Client: An arginine stands out on a helical face of my target, the beta subunit of archaeal prefoldin, with its charge close to a patch of valines. What should a nanobody offer such a surface?

The target sequence: MTEELPPQLQHQILQLQQIQQQLELLTIRRRQLEGELKETERAISELEKLEPNTVVYKFIGAILAQVNKDKLVEELKDKKETLEMQIKVVQRQEERTRSQLKELRDKIQQALAKRGSKVAG

The starting nanobody, numbered sequentially along its chain: QVQLVESGGGLVQAGGSLRLSCAASRSILSNYVVGWYRQAPGKQRELVADIDSDGNTFYADSVKGRFTIARDNAKNTAYLQMNSLKPEDTAVYYCNALAFYGASGDLWGQGTQVTVSS

Modelled complex:
């Protein structure tokens, strides 16, 4: 049995595991958004290479619809800017979560160090 | 199939106040970063403010000190209190919820018009 750990310390260790998992999920979310950004940038680049009268299509749900190329480029540029802002939102959350993780890890390390000392002073 | 519904937009004179609400159809906002974005005609969409599940806030420089974002978990609603409104604040305001989890994506409302007359 590992009953040497106080309940408070056991709770803090569980919290640490939860915060570590949250950080991993945020990192995955950021990478997903970065992938969407790259795809959007690629689409803009390819559309801008096309001749002015090239027929282009857009998926609207299950329907493939003909659209104006220049309007589609504008829509994609708006999407790009939104993705850039959302990546910053997730990055700020990652930073906050890393700070929380560091603070809790330091508290746990200090608590473990006190338990290892038989001589208070 | 969570839906976001904005309300509280309208016409107001410069210097006035409005409070926008963003109601979620289910009790899931605690797992999201909730944000307000705005877009004026002919301008790029911009992030106005956001609030995370722990209550930490972010504000764009253009609204800092005038706007306050808040959440009410009991009502599954986020609010944007807009004080000292300027004509430059005229835009369609959109609520967004961005999930920490990658599978859910993000959620957008349909937008609410805010018009500030001089």
């Amino acid at each position: 049995m590992t009953e040497e750990l106080p309940p408070q310390l056991q709770h803090q260790i569980l919290q640490l595991q939860q915060i570590q998992q949250q950080l991993e999920l945020l990192t995955i979310r950021r990478r997903q958004l970065e992938g969407e950004l790259k795809e959007t940038e690629r689409a803009i680049s390819e559309l801008e290479k096309l001749e002015p009268n090239t027929v282009v299509y857009k998926f609207i749900g299950a329907i493939l619809a003909q659209v104006n190329k220049d309007k589609l480029v504008e829509e994609l540029k708006d999407k790009k800017e939104t993705l850039e802002m959302q990546i910053k939102v997730v990055q700020r959350q990652e930073e906050r979560t890393r700070s929380q993780l560091k603070e809790l890890r330091d508290k746990i390390q200090q608590a473990l160090a006190k338990r290892g000392s038989k001589v208070a002073g | 199939q969570v839906q976001l519904v904005e309300s509280g937009g309208g016409l107001v004179q410069a210097g006035g106040s409005l409070r926008l609400s963003c109601a979620a159809s289910r009790s899931i906002l605690s797992n999201y970063v909730v944000g307000w974005y705005r877009q004026a005609p002919g301008k790029q969409r911009e992030l106005v403010a956001d609030i995370d599940s722990d209550g930490n806030t972010f504000y764009a420089d253009s609204v800092k000190g005038r706007f306050t974002i808040a959440r009410d978990n009991a009502k599954n609603t986020a609010y944007l209190q807009m004080n000292s409104l300027k004509p430059e604040d005229t835009a369609v305001y959109y609520c967004n919820a961005l999930a920490f989890y990658g599978a859910s994506g993000d959620l957008w409302g349909q937008g609410t018009q805010v018009t500030v007359s001089s």

Consultant: That arginine is the target's R92. The structures here are computed and the binding effects estimated from them, with no experimental test. At the start, the binder's D50 and D52 in CDR2 form salt bridges with target R92 and R96. CDR3 lies against target L25, L26, R29, Q86, V89 and Q93, while the framework meets target E81, T82 and M85. Each trial mutates the reference, meaning the best design so far, and is compared with it.

Client: What do D50→R and F58→D do together in CDR2?

Consultant: They are expected to reduce affinity sharply. In the reference, D50 pairs with the target's R92 and F58 rests against it. The variant has no reliable bound arrangement, so its contacts are unknown. Putting a positive charge beside R92 while removing its aromatic neighbor is plausibly costly, but the two effects cannot be separated.

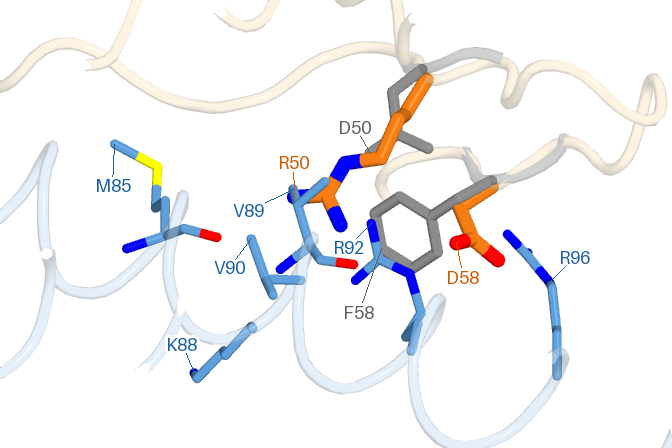
D50→R and F58→D laid onto the earlier pose near target R92, with old side chains gray, new ones orange and target residues blue. Only one of the repeated predictions is pictured each time, with dashes for its possible hydrogen bonds; a bond that most other predictions lack is treated as absent in the text.

Client: How about N56→Y in CDR2 with F100→L in CDR3?

Consultant: This variant is predicted to bind more tightly and becomes the reference. Tyrosine lies against target R96 as asparagine did, and leucine keeps phenylalanine's contacts with target L26 and Q93. The binder's V33 also gains a contact with Q93. The smaller leucine may let the surfaces settle closer, though neither mutation can take the credit alone.

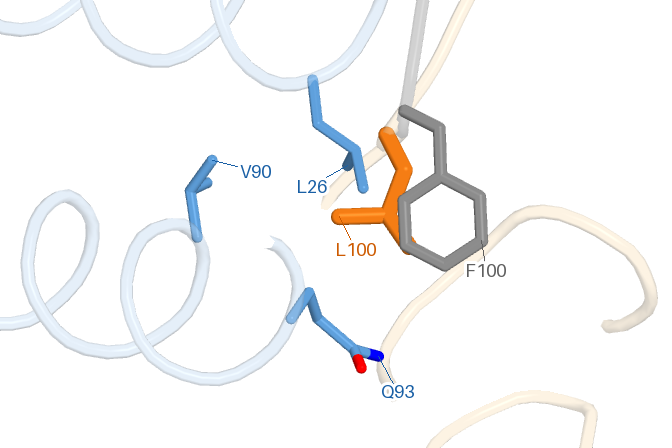
F100→L beside target L26, V90 and Q93.

Client: And Y101→F in CDR3?

Consultant: Predicted affinity falls, so tyrosine stays. Both rings sit against the target's Q22, L25 and L26. The chemical difference is just a hydroxyl, and the contacts do not explain why losing it matters.

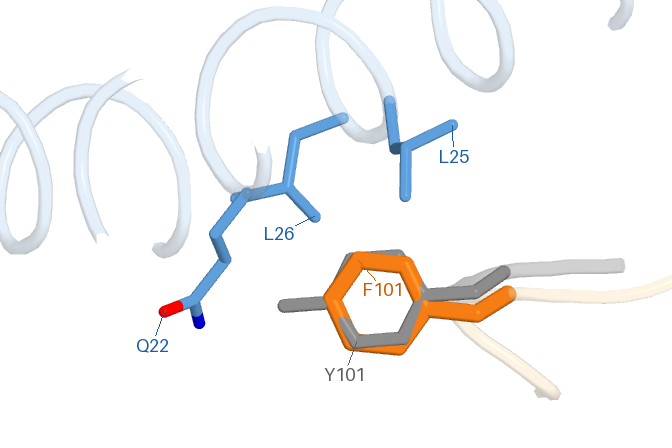
Y101→F beside target Q22, L25 and L26.

Client: What happens with D52→L?

Consultant: It is a much poorer predicted binder. The aspartate forms a salt bridge with target R96 and both touches and hydrogen-bonds to target Q93. Leucine's side chain can make neither polar bond, and the complex cannot be placed with confidence. That suggests this spot needs a polar, probably acidic, partner.

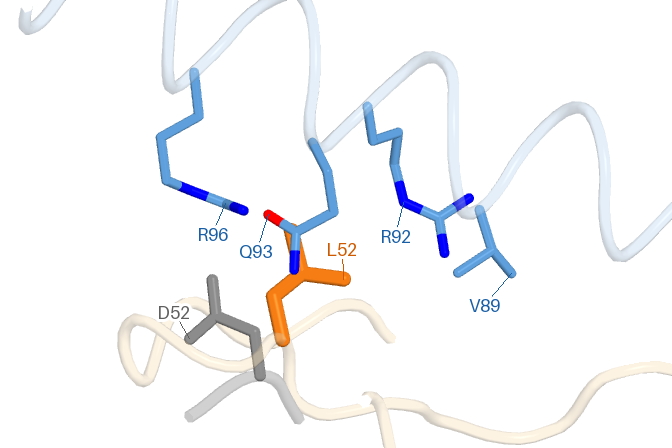
D52→L laid onto the earlier pose near target R92, Q93 and R96.

Client: What does Y56→S do?

Consultant: It is predicted to weaken binding. Serine still touches target R96 and even adds a hydrogen bond that tyrosine lacks. Such a small side chain may cover less of the arginine, and an exposed hydrogen bond often earns little because water can supply one too.

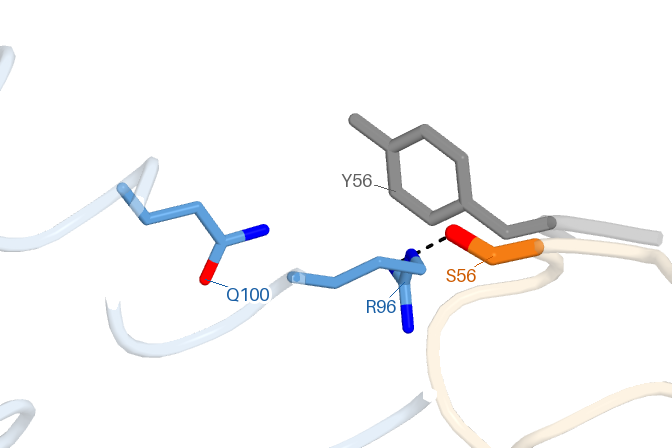
Y56→S beside target R96 and Q100.

Client: And Y56→D at the same position?

Consultant: Predicted affinity is essentially unchanged, and the reference keeps Y56. Aspartate lies against target R96 as tyrosine does, without forming a salt bridge. An aromatic ring is evidently optional here, and the opposite charge may make up for the smaller surface.

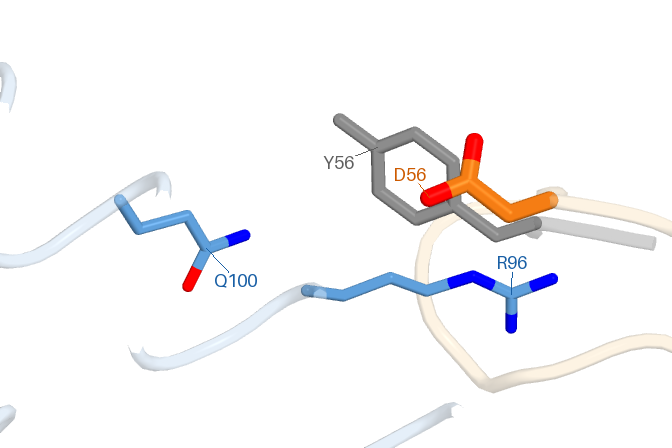
Y56→D beside target R96 and Q100.

Client: How does F58→S fare with L98→F in CDR3?

Consultant: The pair is expected to reduce affinity. Serine hardly reaches target R92, which F58 rests against. Phenylalanine at 98 keeps leucine's contact with target Q86 but exchanges V89 for R29 and V90. The binder's L47 gains target M85, while its V33 loses target Q93. Either the uncovered arginine or the bulkier ring could be responsible.

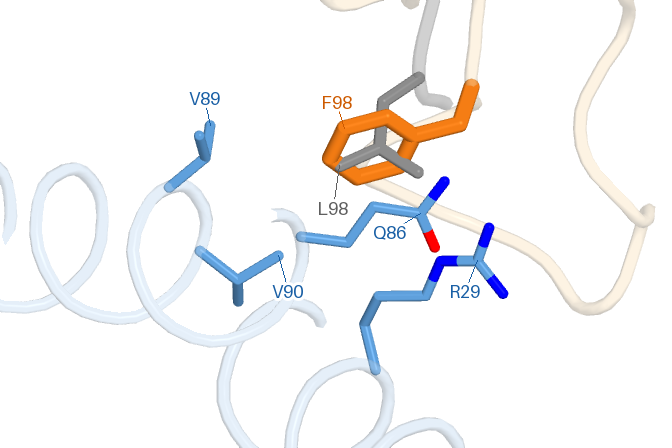
L98→F among target R29, Q86, V89 and V90.

Client: What about L98→I with Y101→D?

Consultant: Predicted affinity falls steeply. Isoleucine keeps leucine's contacts with target Q86 and V89, but aspartate only grazes target L25, where tyrosine lay against Q22, L25 and L26. A new salt bridge between the binder's D106 and target R29 does not compensate. The lost ring is the likelier cause, since a short, charged side chain is a poor match for leucines.

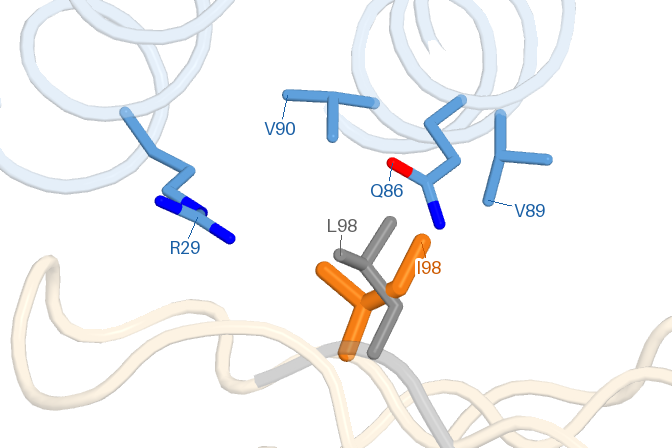
L98→I among target R29, Q86, V89 and V90.

Client: What comes of Y56→Q with G102→R in CDR3?

Consultant: They are predicted to strengthen binding, and both enter the reference. Glutamine maintains the contact with target R96. Glycine at 102 had no steady partner, whereas arginine makes a backbone hydrogen bond to target R29. Because that bond uses the main chain, the replacement may act through loop shape, though the glutamine could contribute as well.

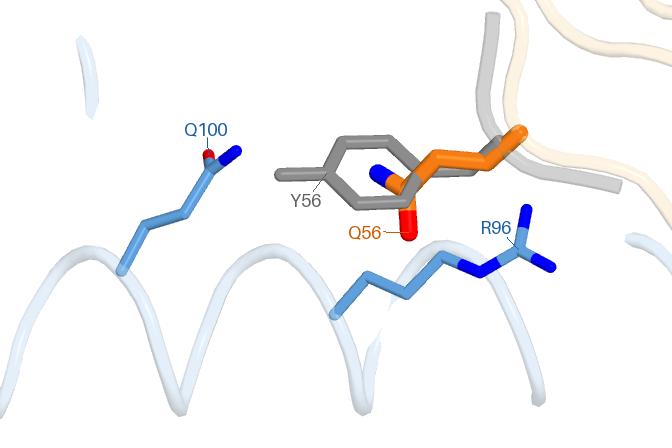
Y56→Q beside target R96 and Q100.

Client: And A99→M with Y101→F?

Consultant: That variant is predicted to bind more weakly. Methionine keeps alanine's backbone hydrogen bond to target R29, and phenylalanine keeps tyrosine's contacts with target Q22, L25 and L26. The contacts offer no explanation, but Y101→F is unfavorable by itself, so methionine need not be at fault.

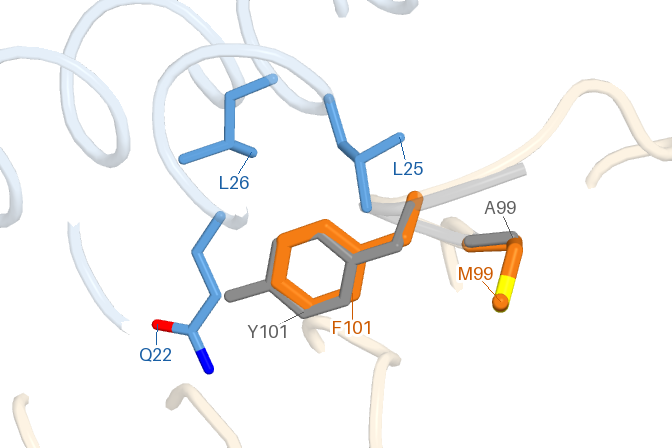
Y101→F and A99→M, with target Q22, L25 and L26.

Client: What do N96→P and A103→F do in CDR3?

Consultant: They are expected to reduce affinity greatly. In the reference, the binder's N96 just brushes target Q86, and A103 brushes target R29 and Q32. No dependable pose emerges for the variant. Proline may distort the strand leading into the loop, or phenylalanine may crowd the target, so even peripheral positions can constrain a design.

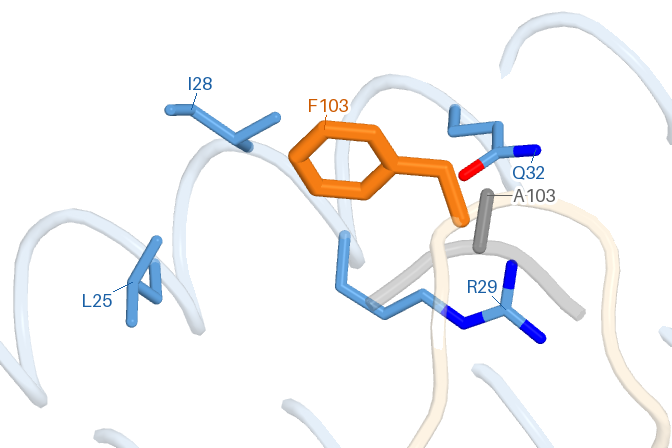
A103→F near target L25, I28, R29 and Q32.

Client: How does D106→N fare, toward the end of CDR3?

Consultant: It is expected to enhance affinity, and it joins the reference. Aspartate hydrogen-bonded to target Q86, whereas asparagine bonds to target T82 and nestles against T82 and M85. The whole pose shifts. The binder's R45 forms a salt bridge with target E81, replacing the contacts from its Q44. L98 trades target V89 for M85, and the backbone of A99 bonds to target Q86. A neutral amide, which can both donate and accept hydrogen bonds, may suit this uncharged patch better.

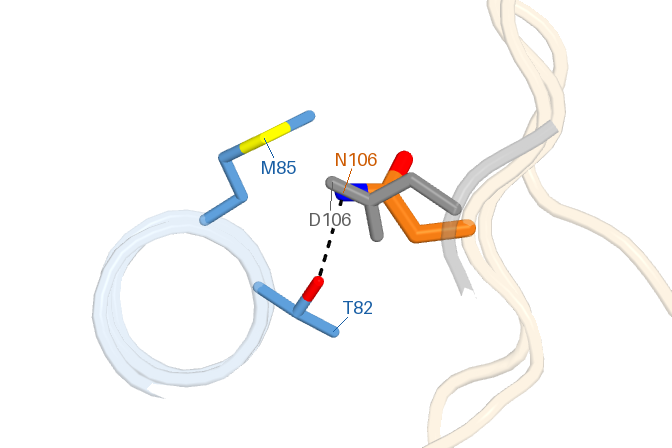
D106→N beside target T82 and M85, with the old binder laid onto the new pose.

Client: What about A103→P?

Consultant: Predicted binding stays about level, and alanine remains. Both residues make only glancing contact with target T82. The loop seems to accept proline's rigidity here without profiting from it.

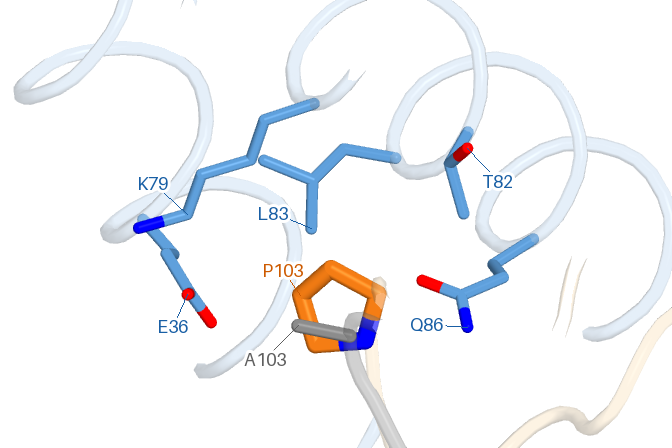
A103→P near target K79, T82, L83 and Q86.

Client: And L100→K?

Consultant: It is a poorer predicted binder. In the shifted pose, L100 lies against target Q86, V89 and V90 and makes a backbone hydrogen bond to target R29. Lysine loses these and merely skims R29 and Q93. Its charged tip probably fits badly against the valines.

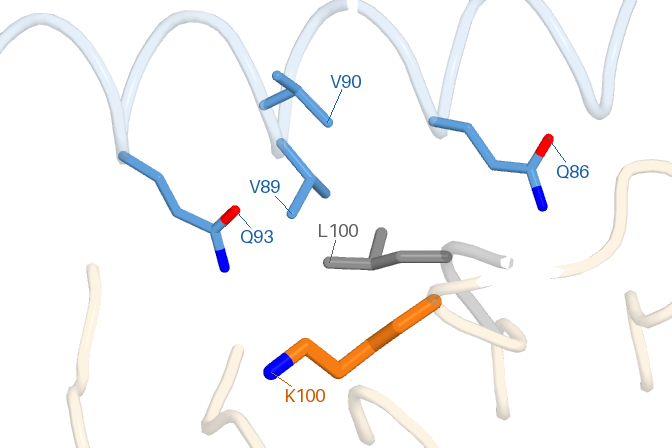
L100→K beside target Q86, V89, V90 and Q93.

Client: What happens with L98→W and L100→I?

Consultant: The design is predicted to bind far more weakly. Tryptophan leaves target M85 and spreads across L33, Q86, V89 and V90, while isoleucine keeps only the backbone bond to target R29. The binder's Y101 gains target L25 and L26, but its R45 loses the salt bridge to E81, and its A99 and R102 lose their backbone bonds to Q86. The large ring may usurp the place of L100 and displace the loop, though isoleucine's different branching could also matter.

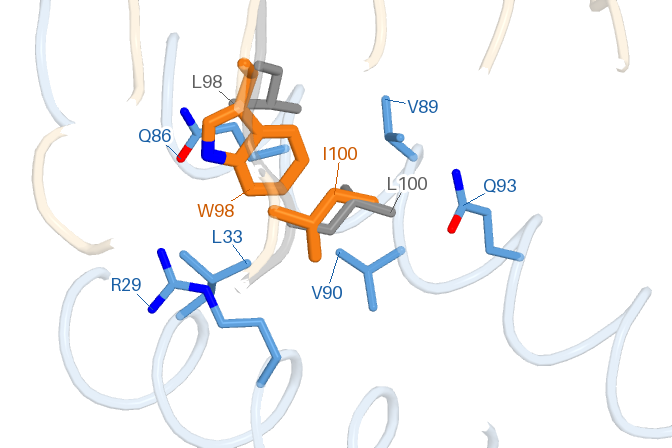
L98→W and L100→I near target R29, L33, Q86, V89 and V90, with the old binder laid onto the new pose.

Client: How about L100→E?

Consultant: Predicted affinity drops. Glutamate finds a hydrogen bond to target Q93 but gives up leucine's contacts with Q86, V89 and V90 and the backbone bond to R29. With both charges faring worse, the position appears to need a nonpolar side chain.

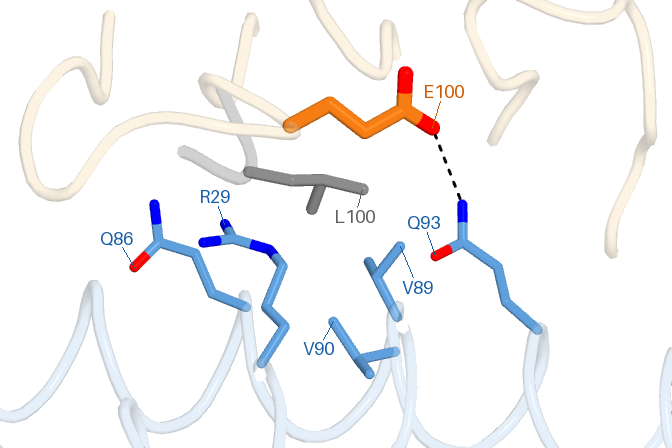
L100→E among target R29, Q86, V89, V90 and Q93.

Client: What do L98→F and Y101→R do?

Consultant: They are predicted to weaken binding markedly. Phenylalanine leaves target M85 to cover R29, Q86, V89 and V90. Arginine scarcely meets target R29, which tyrosine rested against, perhaps because like charges repel. The pose moves, and the binder's R45 exchanges its salt bridge to E81 for contact with M85. Target Q86 loses the binder's A99 and L100, while the backbones of A99 and R102 bond to R29. The rearrangement resembles the one with tryptophan, hinting that bulk at 98 is unwelcome.

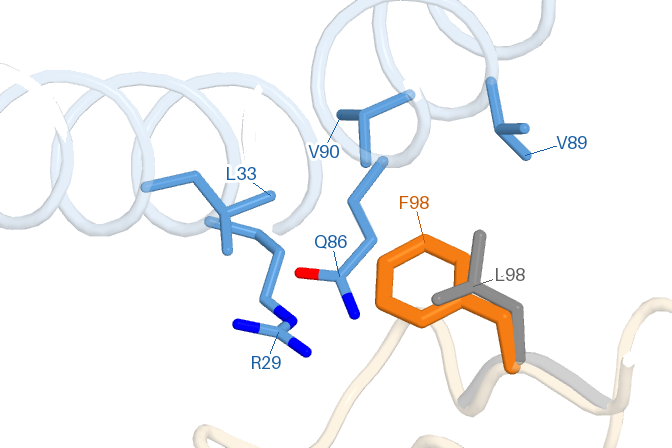
L98→F near target R29, L33, Q86, V89 and V90, with the old binder laid onto the new pose.

Client: And D50→N with Y101→P?

Consultant: This is a far poorer predicted binder. The reference has D50 paired with target R92 and Y101 against target R29, but the variant has no trustworthy placement. Asparagine removes a charge, and proline removes the aromatic ring while constraining the backbone. This trial alone cannot divide the blame.

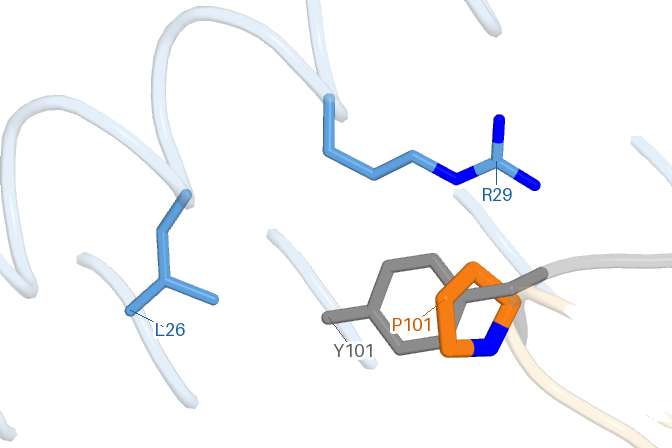
Y101→P laid onto the earlier pose near target L26 and R29.

Client: What about D50→N with D52→E?

Consultant: Predicted affinity is roughly the same, so the reference stands. Asparagine loses the salt bridge to target R92 and only brushes it and V89. The longer glutamate keeps the bridge to target R96, reaches V89 and Q93, and hydrogen-bonds to Q93, while the binder's L100 loses target V90. Glutamate's gains may offset the losses. Since D50→N is tolerated here, proline looks the likelier cause in the previous trial.

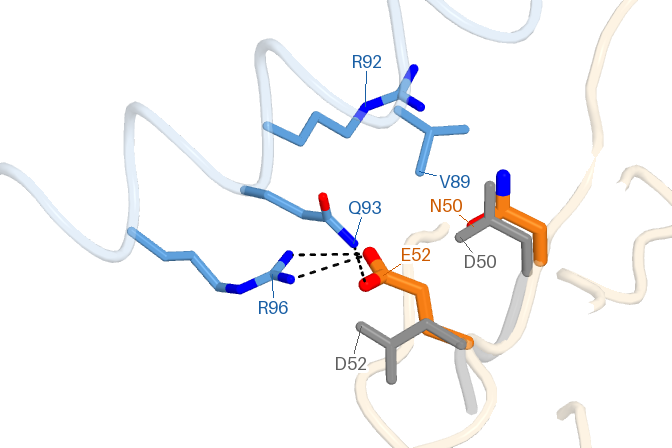
D52→E and D50→N beside target V89, R92, Q93 and R96.

Client: Which design is best overall?

Consultant: The one carrying N56→Q, F100→L, G102→R and D106→N. It is predicted to bind much more tightly than the starting nanobody, and its interface is modeled with confidence.

Its sequence: QVQLVESGGGLVQAGGSLRLSCAASRSILSNYVVGWYRQAPGKQRELVADIDSDGQTFYADSVKGRFTIARDNAKNTAYLQMNSLKPEDTAVYYCNALALYRASGNLWGQGTQVTVSS

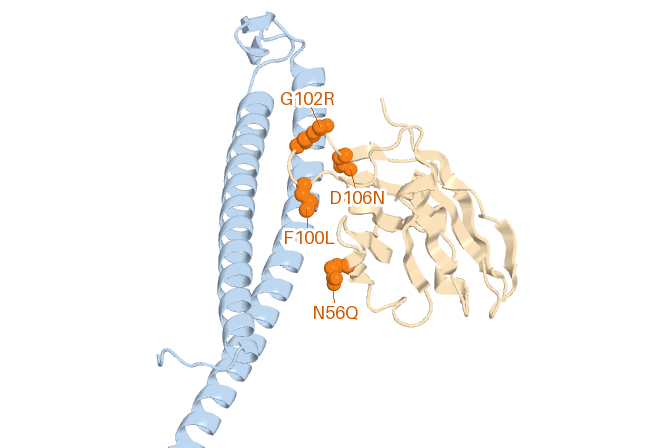
The final complex, with the target pale blue, the binder pale orange and the side chains that differ from the start as orange spheres.

Client: So what does this target want from a binder?

Consultant: The predictions favor acidic partners for the target's R92 and R96, supplied by the binder's D50 and D52, with F58 and Q56 lying against those arginines. Position 56 accepts varied side chains, and a neutral 50 is tolerated alongside glutamate at 52.

In the middle, they favor leucines at binder positions 98 and 100 over target M85, Q86, V89 and V90, with tyrosine at 101 against target R29. The CDR3 backbone should stay free to hydrogen-bond to R29 and Q86. At the other end, they favor neutral N106 at target T82, the framework's Y37 and W108 on target M85, and R45 paired with target E81.

They argue against leucine at binder position 52, serine at 56, charge at 100 and replacing Y101. Large rings at 98, arginine at 50 and proline at 96 also look risky, although each appears only alongside another mutation.